The target is a nucleotidyl transferase AbiEii/AbiGii toxin family protein from Planctomycetota.

Target sequence: MSSPRAVLLAALDTVDAGGFDYLLYGGLAAALWGDPRYTEDVDFVLFLPERHAYKFLREAARHGFSVDEDLAIQQIQVSGWARLPFGGAKSPWHLDLTLGDSPFDKSALARRKEETLFERKVWVASPEDLLIYKLVSWRDRDVMDVHAVVQRQKTLDRAYLRKWASWWAKEGVDEVERRLSDLSLGT

Starting minibinder: MSERERARKELEEEWLELVKELFSAEDVEDQAALRGGFKKLYRLAKRVAEELDEPIWRVRVRARLARR

The two are predicted to dock like this:
Amino acid sequence: MSSPRAVLLAALDTVDAGGFDYLLYGGLAAALWGDPRYTEDVDFVLFLPERHAYKFLREAARHGFSVDEDLAIQQIQVSGWARLPFGGAKSPWHLDLTLGDSPFDKSALARRKEETLFERKVWVASPEDLLIYKLVSWRDRDVMDVHAVVQRQKTLDRAYLRKWASWWAKEGVDEVERRLSDLSLGT
Amino acid sequence: MSERERARKELEEEWLELVKELFSAEDVEDQAALRGGFKKLYRLAKRVAEELDEPIWRVRVRARLARR
């Protein structure tokens, strides 16, 4: 069994074995809260002290991820992000990790929702937090995902969304407020 | 723009250019050079955070956004 399902199951085995806090976001979370669509990516926000990153990486290596520990640690140090190939160093299948170290990430952790994907319990970003993550990244696929989530979710907490969009604008991603205001949340 | 403000902007520009170079290059081909580059980039990121009086997570967010 290969593709995003196999990567997700291996990532879940990793976080369960090590007791790591996480949430799933990105395309799989968008498929859950919005419209189903194919995505090759498995995206986790990982919540651990940076000094413990080696613990996660070593556990991941036990579950089929090809891990260059020193390179992954350096990427995390620079950007808070790393990619772990699954099933071989050149595999197109991978887990993308973002270190959850901002105040927004901490709020998203506290609000994560337990869902079932592929018969496994998975912690997933709330619809509002997923929207905020996508309003920040704002790639073409993010725009489509945002509209789908807004159409499918009948009860989004608008005050919460405005609070964090304003916060992100103050932190230097000022387009987030405009992107939020352009959405028809009352539709 | 003051001389201090100009120097701080130049430091941030240098950092962002290195981020773009390292993350936008074909990340497949030369892992040893990537390791050296990331090590230097992290030292520069810490200098940027200190000079701008910013937490390191904010510098990291800018790096992730600049990647693409």

Every structure and binding effect here is predicted by computer, not measured.

## Round 1

Problem: After W15->F, L22->A and R67->I, how well does the binder bind compared with the reference, the best design so far (here the starting one)?

Solution: Probably far better, so this becomes the reference. In the binder's first helix, F15 reaches target V78, which W15 did not steadily touch. Position 22 makes no lasting contact either way. In the third helix, R67 lay against target W81, whereas I67 only grazes S79 and W81. The new hydrophobic contact may help, but the mutations cannot be credited separately.

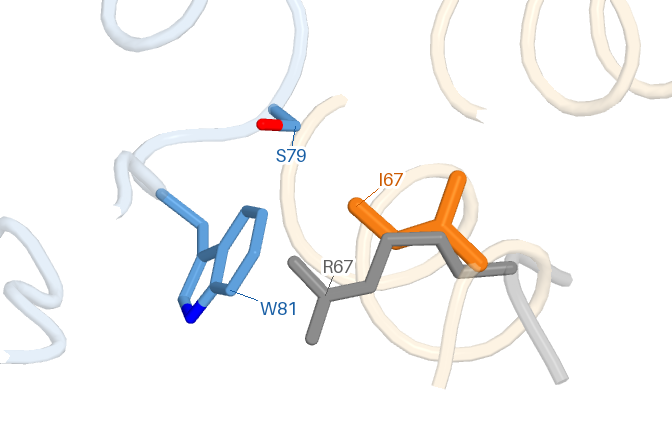
R67->I near target S79 and W81, with the old side chain gray, the new one orange and target residues blue. These views use one predicted model apiece and draw its polar contacts as dashes; the discussion ignores those that don't recur across predictions.

## Round 2

Problem: Up, down or flat: how do V61->L, R64->L and R68->Y affect predicted binding?

Solution: Down. L61 touches target W168 as V61 did. At the binder's tip, Y68 meets target S137 and R139, removing a positive charge from beside R139. L64 keeps target W81 but loses T98 and the hydrogen bond to the S79 backbone, which may outweigh that relief.

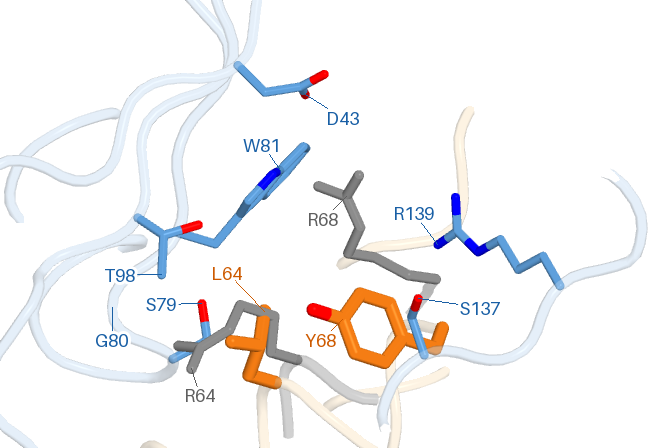
R64->L and R68->Y near target S79, W81, T98, S137 and R139.

## Round 3

Problem: The variant with F38->V, R58->K and I67->L binds about as well as the reference. True or false?

Solution: False; it is predicted to bind worse. In the binder's second helix, F38 spanned target L71 and Q75, while the smaller V38 reaches only Q74. K58 preserves the salt bridge to target E171, L67 makes no steady contact, and binder F23 loses target S79 and W81. Thinner packing is a plausible cause.

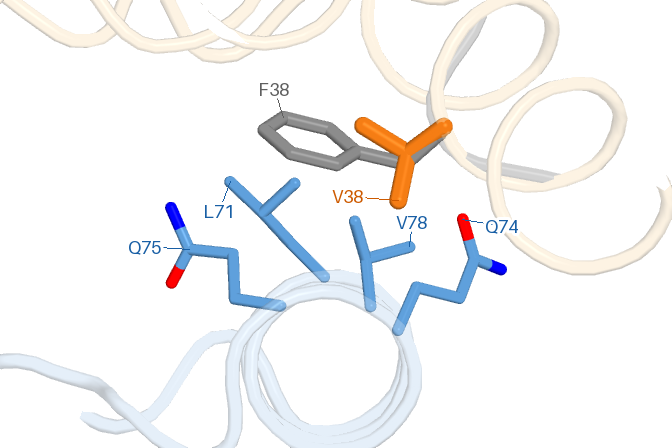
F38->V near target L71, Q74, Q75 and V78.

## Round 4

Problem: After F23->V, Q31->Y and R68->K, how well does the binder bind?

Solution: Probably far less well, and no reliable complex emerges. In the reference, binder F23 covers target Q75, S79 and W81, Q31 brushes D68 and L71, and R68 lies against R139. Valine may be too small to replace the F23 ring, though there are no new contacts to check.

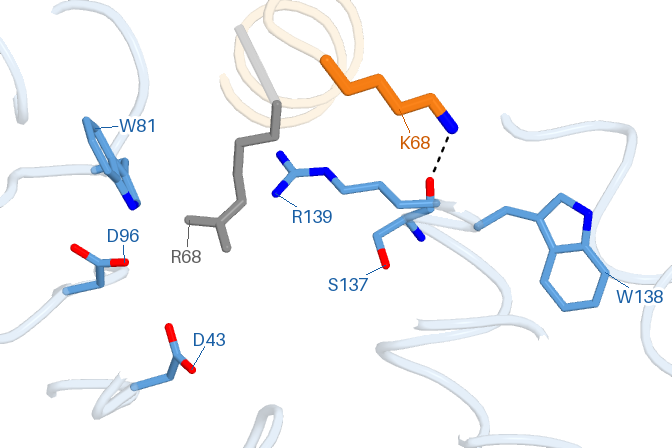
R68->K near target W81, S137 and R139.

## Round 5

Problem: Do L34->Q and I67->V send predicted binding up, down or leave it flat?

Solution: Down. V67 rests against target W81, which I67 only skimmed. However, polar Q34 gives up the contact L34 made with target L71, and binder R35 loses L71 too. That target leucine seems to favor a hydrophobic partner.

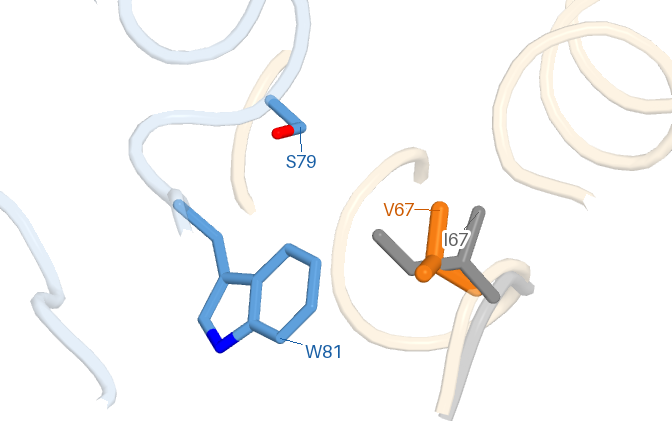
I67->V near target S79 and W81.

## Round 6

Problem: With F15->W, W57->Y and I67->Q, binding stays about the same. True or false?

Solution: False; it is predicted to be far worse, with no dependable placement of the binder. The mutations replace binder F15 at target V78, the lightly engaged I67, and W57, which spreads across target D101, S102, P103, W167 and E171. A smaller ring may not fill that broad site.

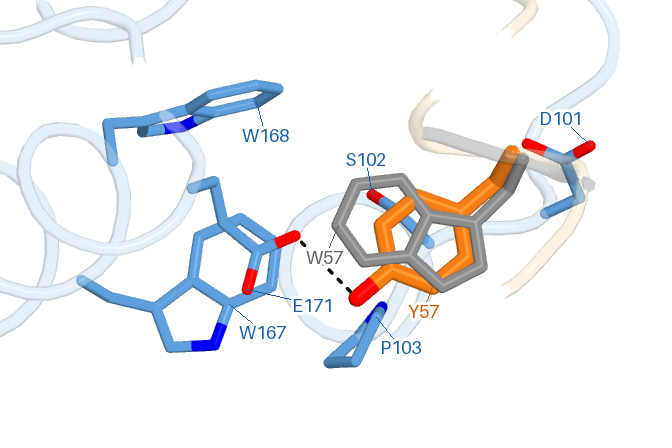
W57->Y near target D101, P103, W167 and E171.

## Round 7

Problem: How well does the binder bind after R60->A and R62->E?

Solution: Probably far less well, and its position becomes uncertain. Binder R60 forms salt bridges with target E50 and D101, hydrogen-bonds to the Q77 backbone and touches S79. Alanine cannot supply those polar bonds. R62 only grazed target E171, but a glutamate there could repel it.

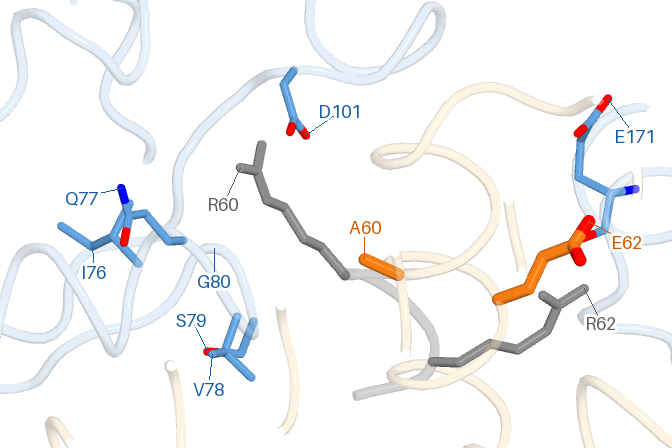
R60->A and R62->E near target Q77, S79, D101 and E171, with the variant laid onto the earlier design's pose.

## Round 8

Problem: Up, down or flat: what do V28->S, Q31->P and R35->L do to predicted binding?

Solution: Up, and this becomes the reference. Neither S28 nor P31 holds a target contact. L35 lies against target D70 and Q74, giving up the D68 salt bridge and L71 contact of R35, so that bridge appears dispensable. Proline might steady the start of the binder's second helix, but the contacts do not explain the gain.

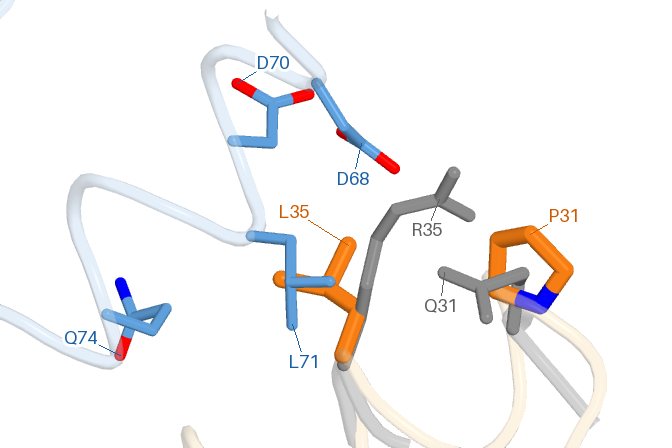
R35->L and Q31->P near target D68, D70, L71 and Q74.

## Round 9

Problem: The variant with R60->A and R64->E matches the reference in binding. True or false?

Solution: False; it is expected to bind far worse, and no trustworthy complex is found. These binder arginines hydrogen-bonded to the target backbone at Q77 and S79, and R60 also paired with target E50 and D101. Swapping positive charge for negative probably suits this acidic neighborhood poorly.

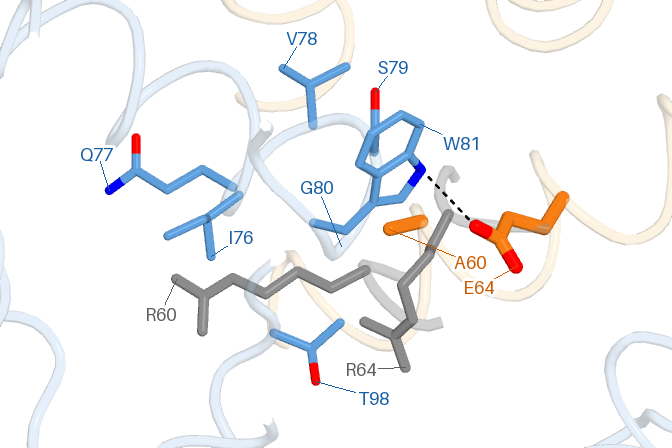
R60->A and R64->E near target Q77, S79, W81 and T98.

## Round 10

Problem: After L35->N, L41->E and W57->F, how well does the binder bind?

Solution: Probably far less well. The binder shifts, and none of the new residues holds a contact. Position 35 loses target D70 and Q74, position 41 loses V78, and position 57 loses the whole site around P103 and W167. Burying a charge against V78 and shrinking the tryptophan could both be costly.

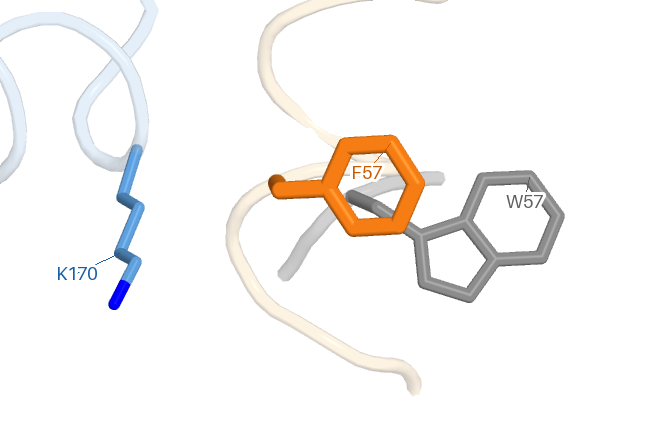
W57->F near target K170, with the old binder laid onto the new pose.

## Round 11

Problem: Is predicted binding up, down or flat with F23->A, L35->M and Y42->F?

Solution: Down, by a lot. M35 adds a contact with target L71, but A23 loses Q75, S79 and W81. F42 keeps target Q77, loses V78 and lacks the hydroxyl that bonded to E50. The missing ring at 23 and hydroxyl at 42 are both likely contributors.

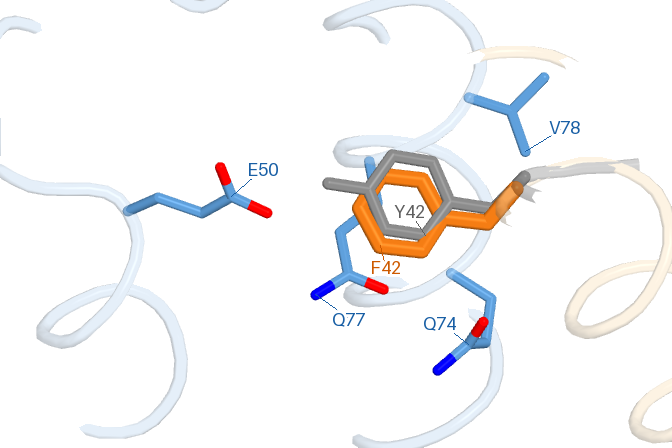
Y42->F near target E50, Q77 and V78.

## Round 12

Problem: K46->L and R58->K leave binding about the same. True or false?

Solution: False; the variant is predicted to bind better and becomes the reference. Binder position 46 has no steady target contact before or after, and K58 keeps the salt bridge to target E171. Binder W57 gains target W168, while L35 loses Q74. The extra aromatic contact may help, but the cause is unclear.

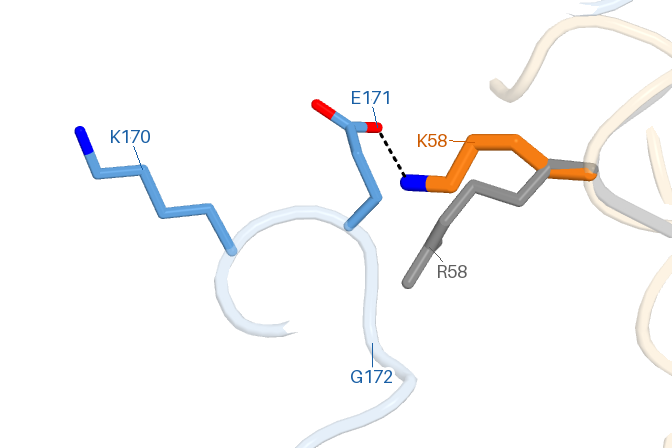
R58->K near target K170, E171 and G172.

## Round 13

Problem: How well does the binder bind after P31->N and R64->Y?

Solution: Probably about as well as before, so the reference stays. N31 hydrogen-bonds to target D68 and touches L71, where P31 only brushed D68. Y64 keeps target W81 but loses T98 and the S79 backbone bond. The gain and loss may cancel, or both may be minor.

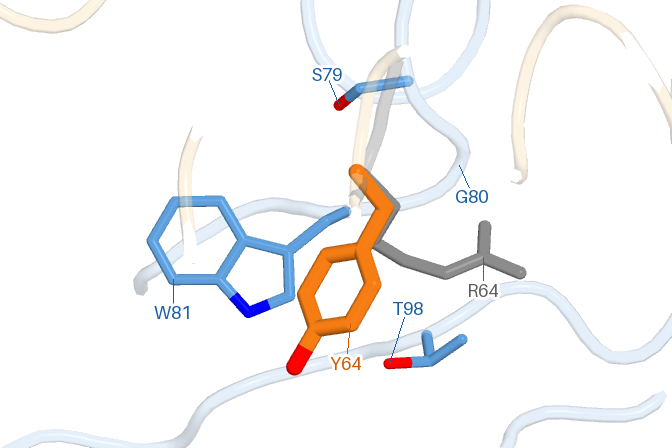
R64->Y near target S79, W81 and T98.

## Round 14

Problem: Up, down or flat: how do R60->T, A63->L and R68->Y affect predicted binding?

Solution: Sharply down, with no reliable binding position. T60 is too short and lacks the charge to bridge target E50 and D101. Binder A63 sat against target S79, where leucine may be crowded, and R68 touched R139. Losing R60 is a likely cause, though not an isolated one.

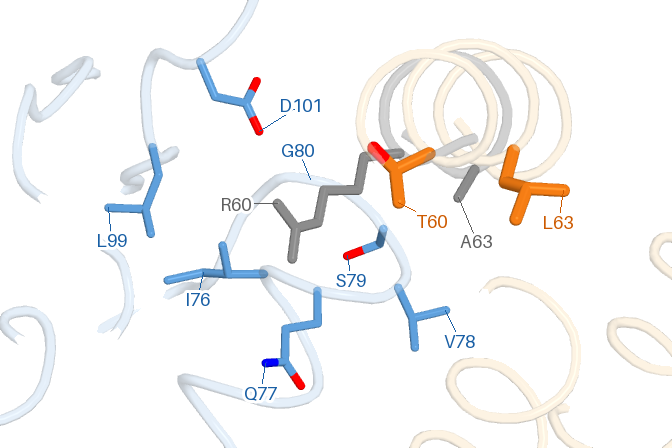
R60->T and A63->L near target Q77, S79 and D101.

## Round 15

Problem: The variant with F38->L, K58->R and A63->G binds about as well as the reference. True or false?

Solution: False; it is predicted to bind far worse. L38 keeps target L71 but trades Q75 for Q74, and R58 retains the E171 salt bridge. G63 loses target S79, and glycine may also loosen the binder's helix. These modest contact changes do not fully explain so large a drop.

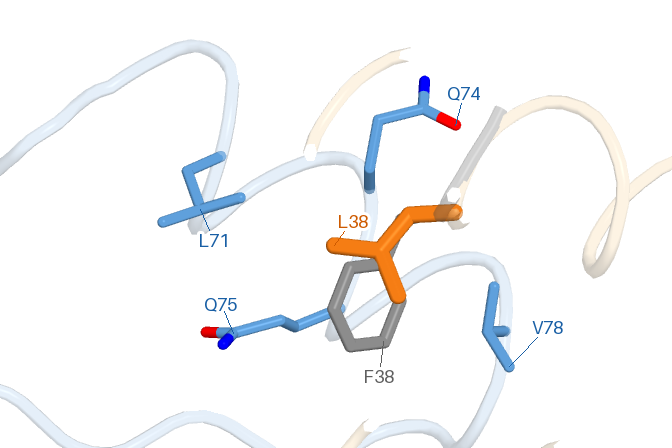
F38->L near target L71, Q74 and Q75.

## Round 16

Problem: After R60->M and I67->L, how well does the binder bind?

Solution: Probably far less well, and no convincing complex forms in the model. Methionine is long but uncharged, so it cannot form salt bridges with target E50 and D101. Binder I67 only skimmed target S79 and R139, which points to position 60 as the likelier cause.

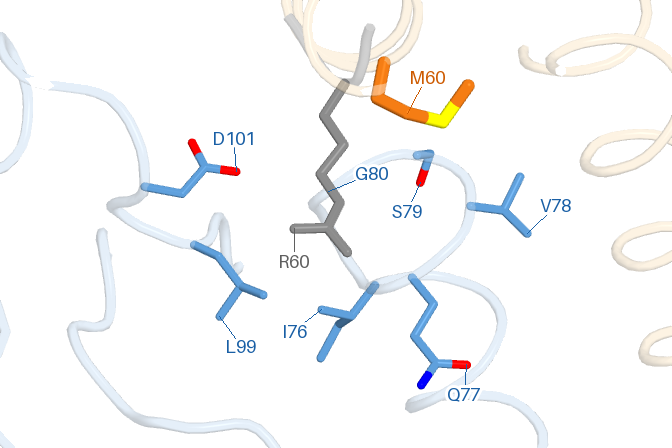
R60->M near target Q77, S79 and D101.

## Round 17

Problem: With L35->I, Y42->Q and R60->I, is predicted binding up, down or flat?

Solution: Far down. I35 keeps target D70 and adds L71. Q42 keeps target Q77 but loses V78 and the E50 hydrogen bond. I60 touches target V78 and S79 without any of arginine's polar bonds, and binder F15 loses V78. Hydrophobic contact seems a poor substitute for the network around E50.

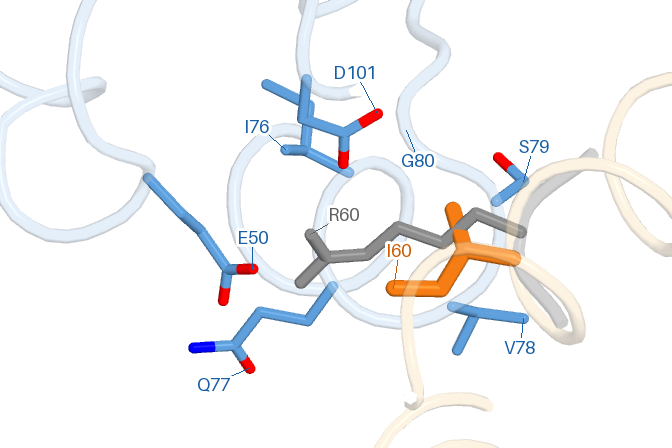
R60->I near target E50, V78, S79 and D101.

## Round 18

Problem: F23->Y, Y42->N and R60->Y leave binding about the same. True or false?

Solution: False; binding is predicted to be far worse, and the binder cannot be placed with confidence. Y23 adds a hydroxyl to the ring that faced target Q75, S79 and W81. Both binder partners of target E50 are replaced, one by a shorter residue and one by an uncharged ring, which probably disrupts that network.

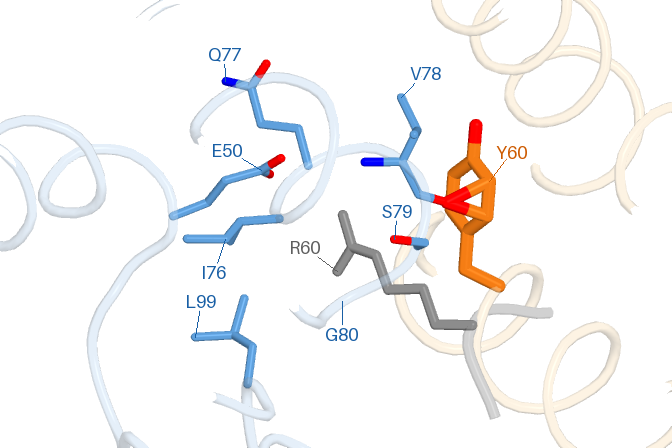
R60->Y near target E50, Q77 and S79.

## What the predictions favor

The best design comes from round 12 and carries W15->F, L22->A, V28->S, Q31->P, R35->L, K46->L, R58->K and R67->I. It is predicted to bind far better than the start, with a confidently modelled interface.

Final sequence: MSERERARKELEEEFLELVKEAFSAEDSEDPAALLGGFKKLYRLALRVAEELDEPIWKVRVRARLAIR

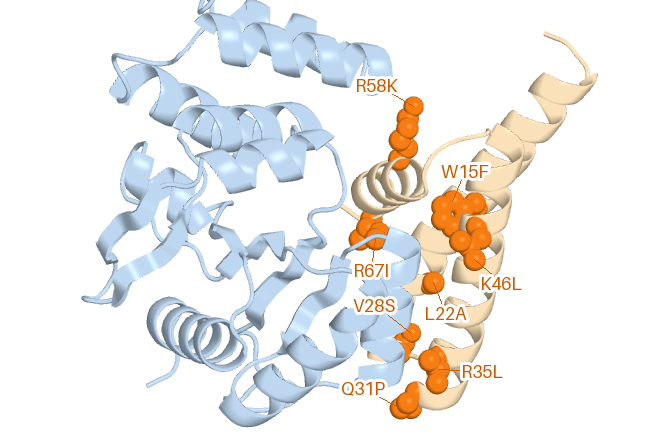
The whole final complex, with the target pale blue, the binder pale orange and side chains that differ from the start as orange spheres.

Mutations always came in groups, so each preference is an inference. The predictions most consistently favor arginine at binder position 60, joining target E50, D101 and the Q77 backbone. Binder Y42 supports it with a hydroxyl bonded to E50, and K58 pairs with target E171.

Around these polar bonds, the models favor large rings on the binder: W57 across target P103, W167 and W168, F23 over Q75, S79 and W81, and F38 against L71 and Q75. Binder F15 and L41 give target V78 hydrophobic cover, as L34 does for L71, and a small A63 fits against S79. Binder positions 31 and 64 look more tolerant.

The predictions argue against replacing binder R60, shrinking those rings, removing the Y42 hydroxyl, placing polar residues at 34 or 41, or adding negative charge to the third helix's binding face.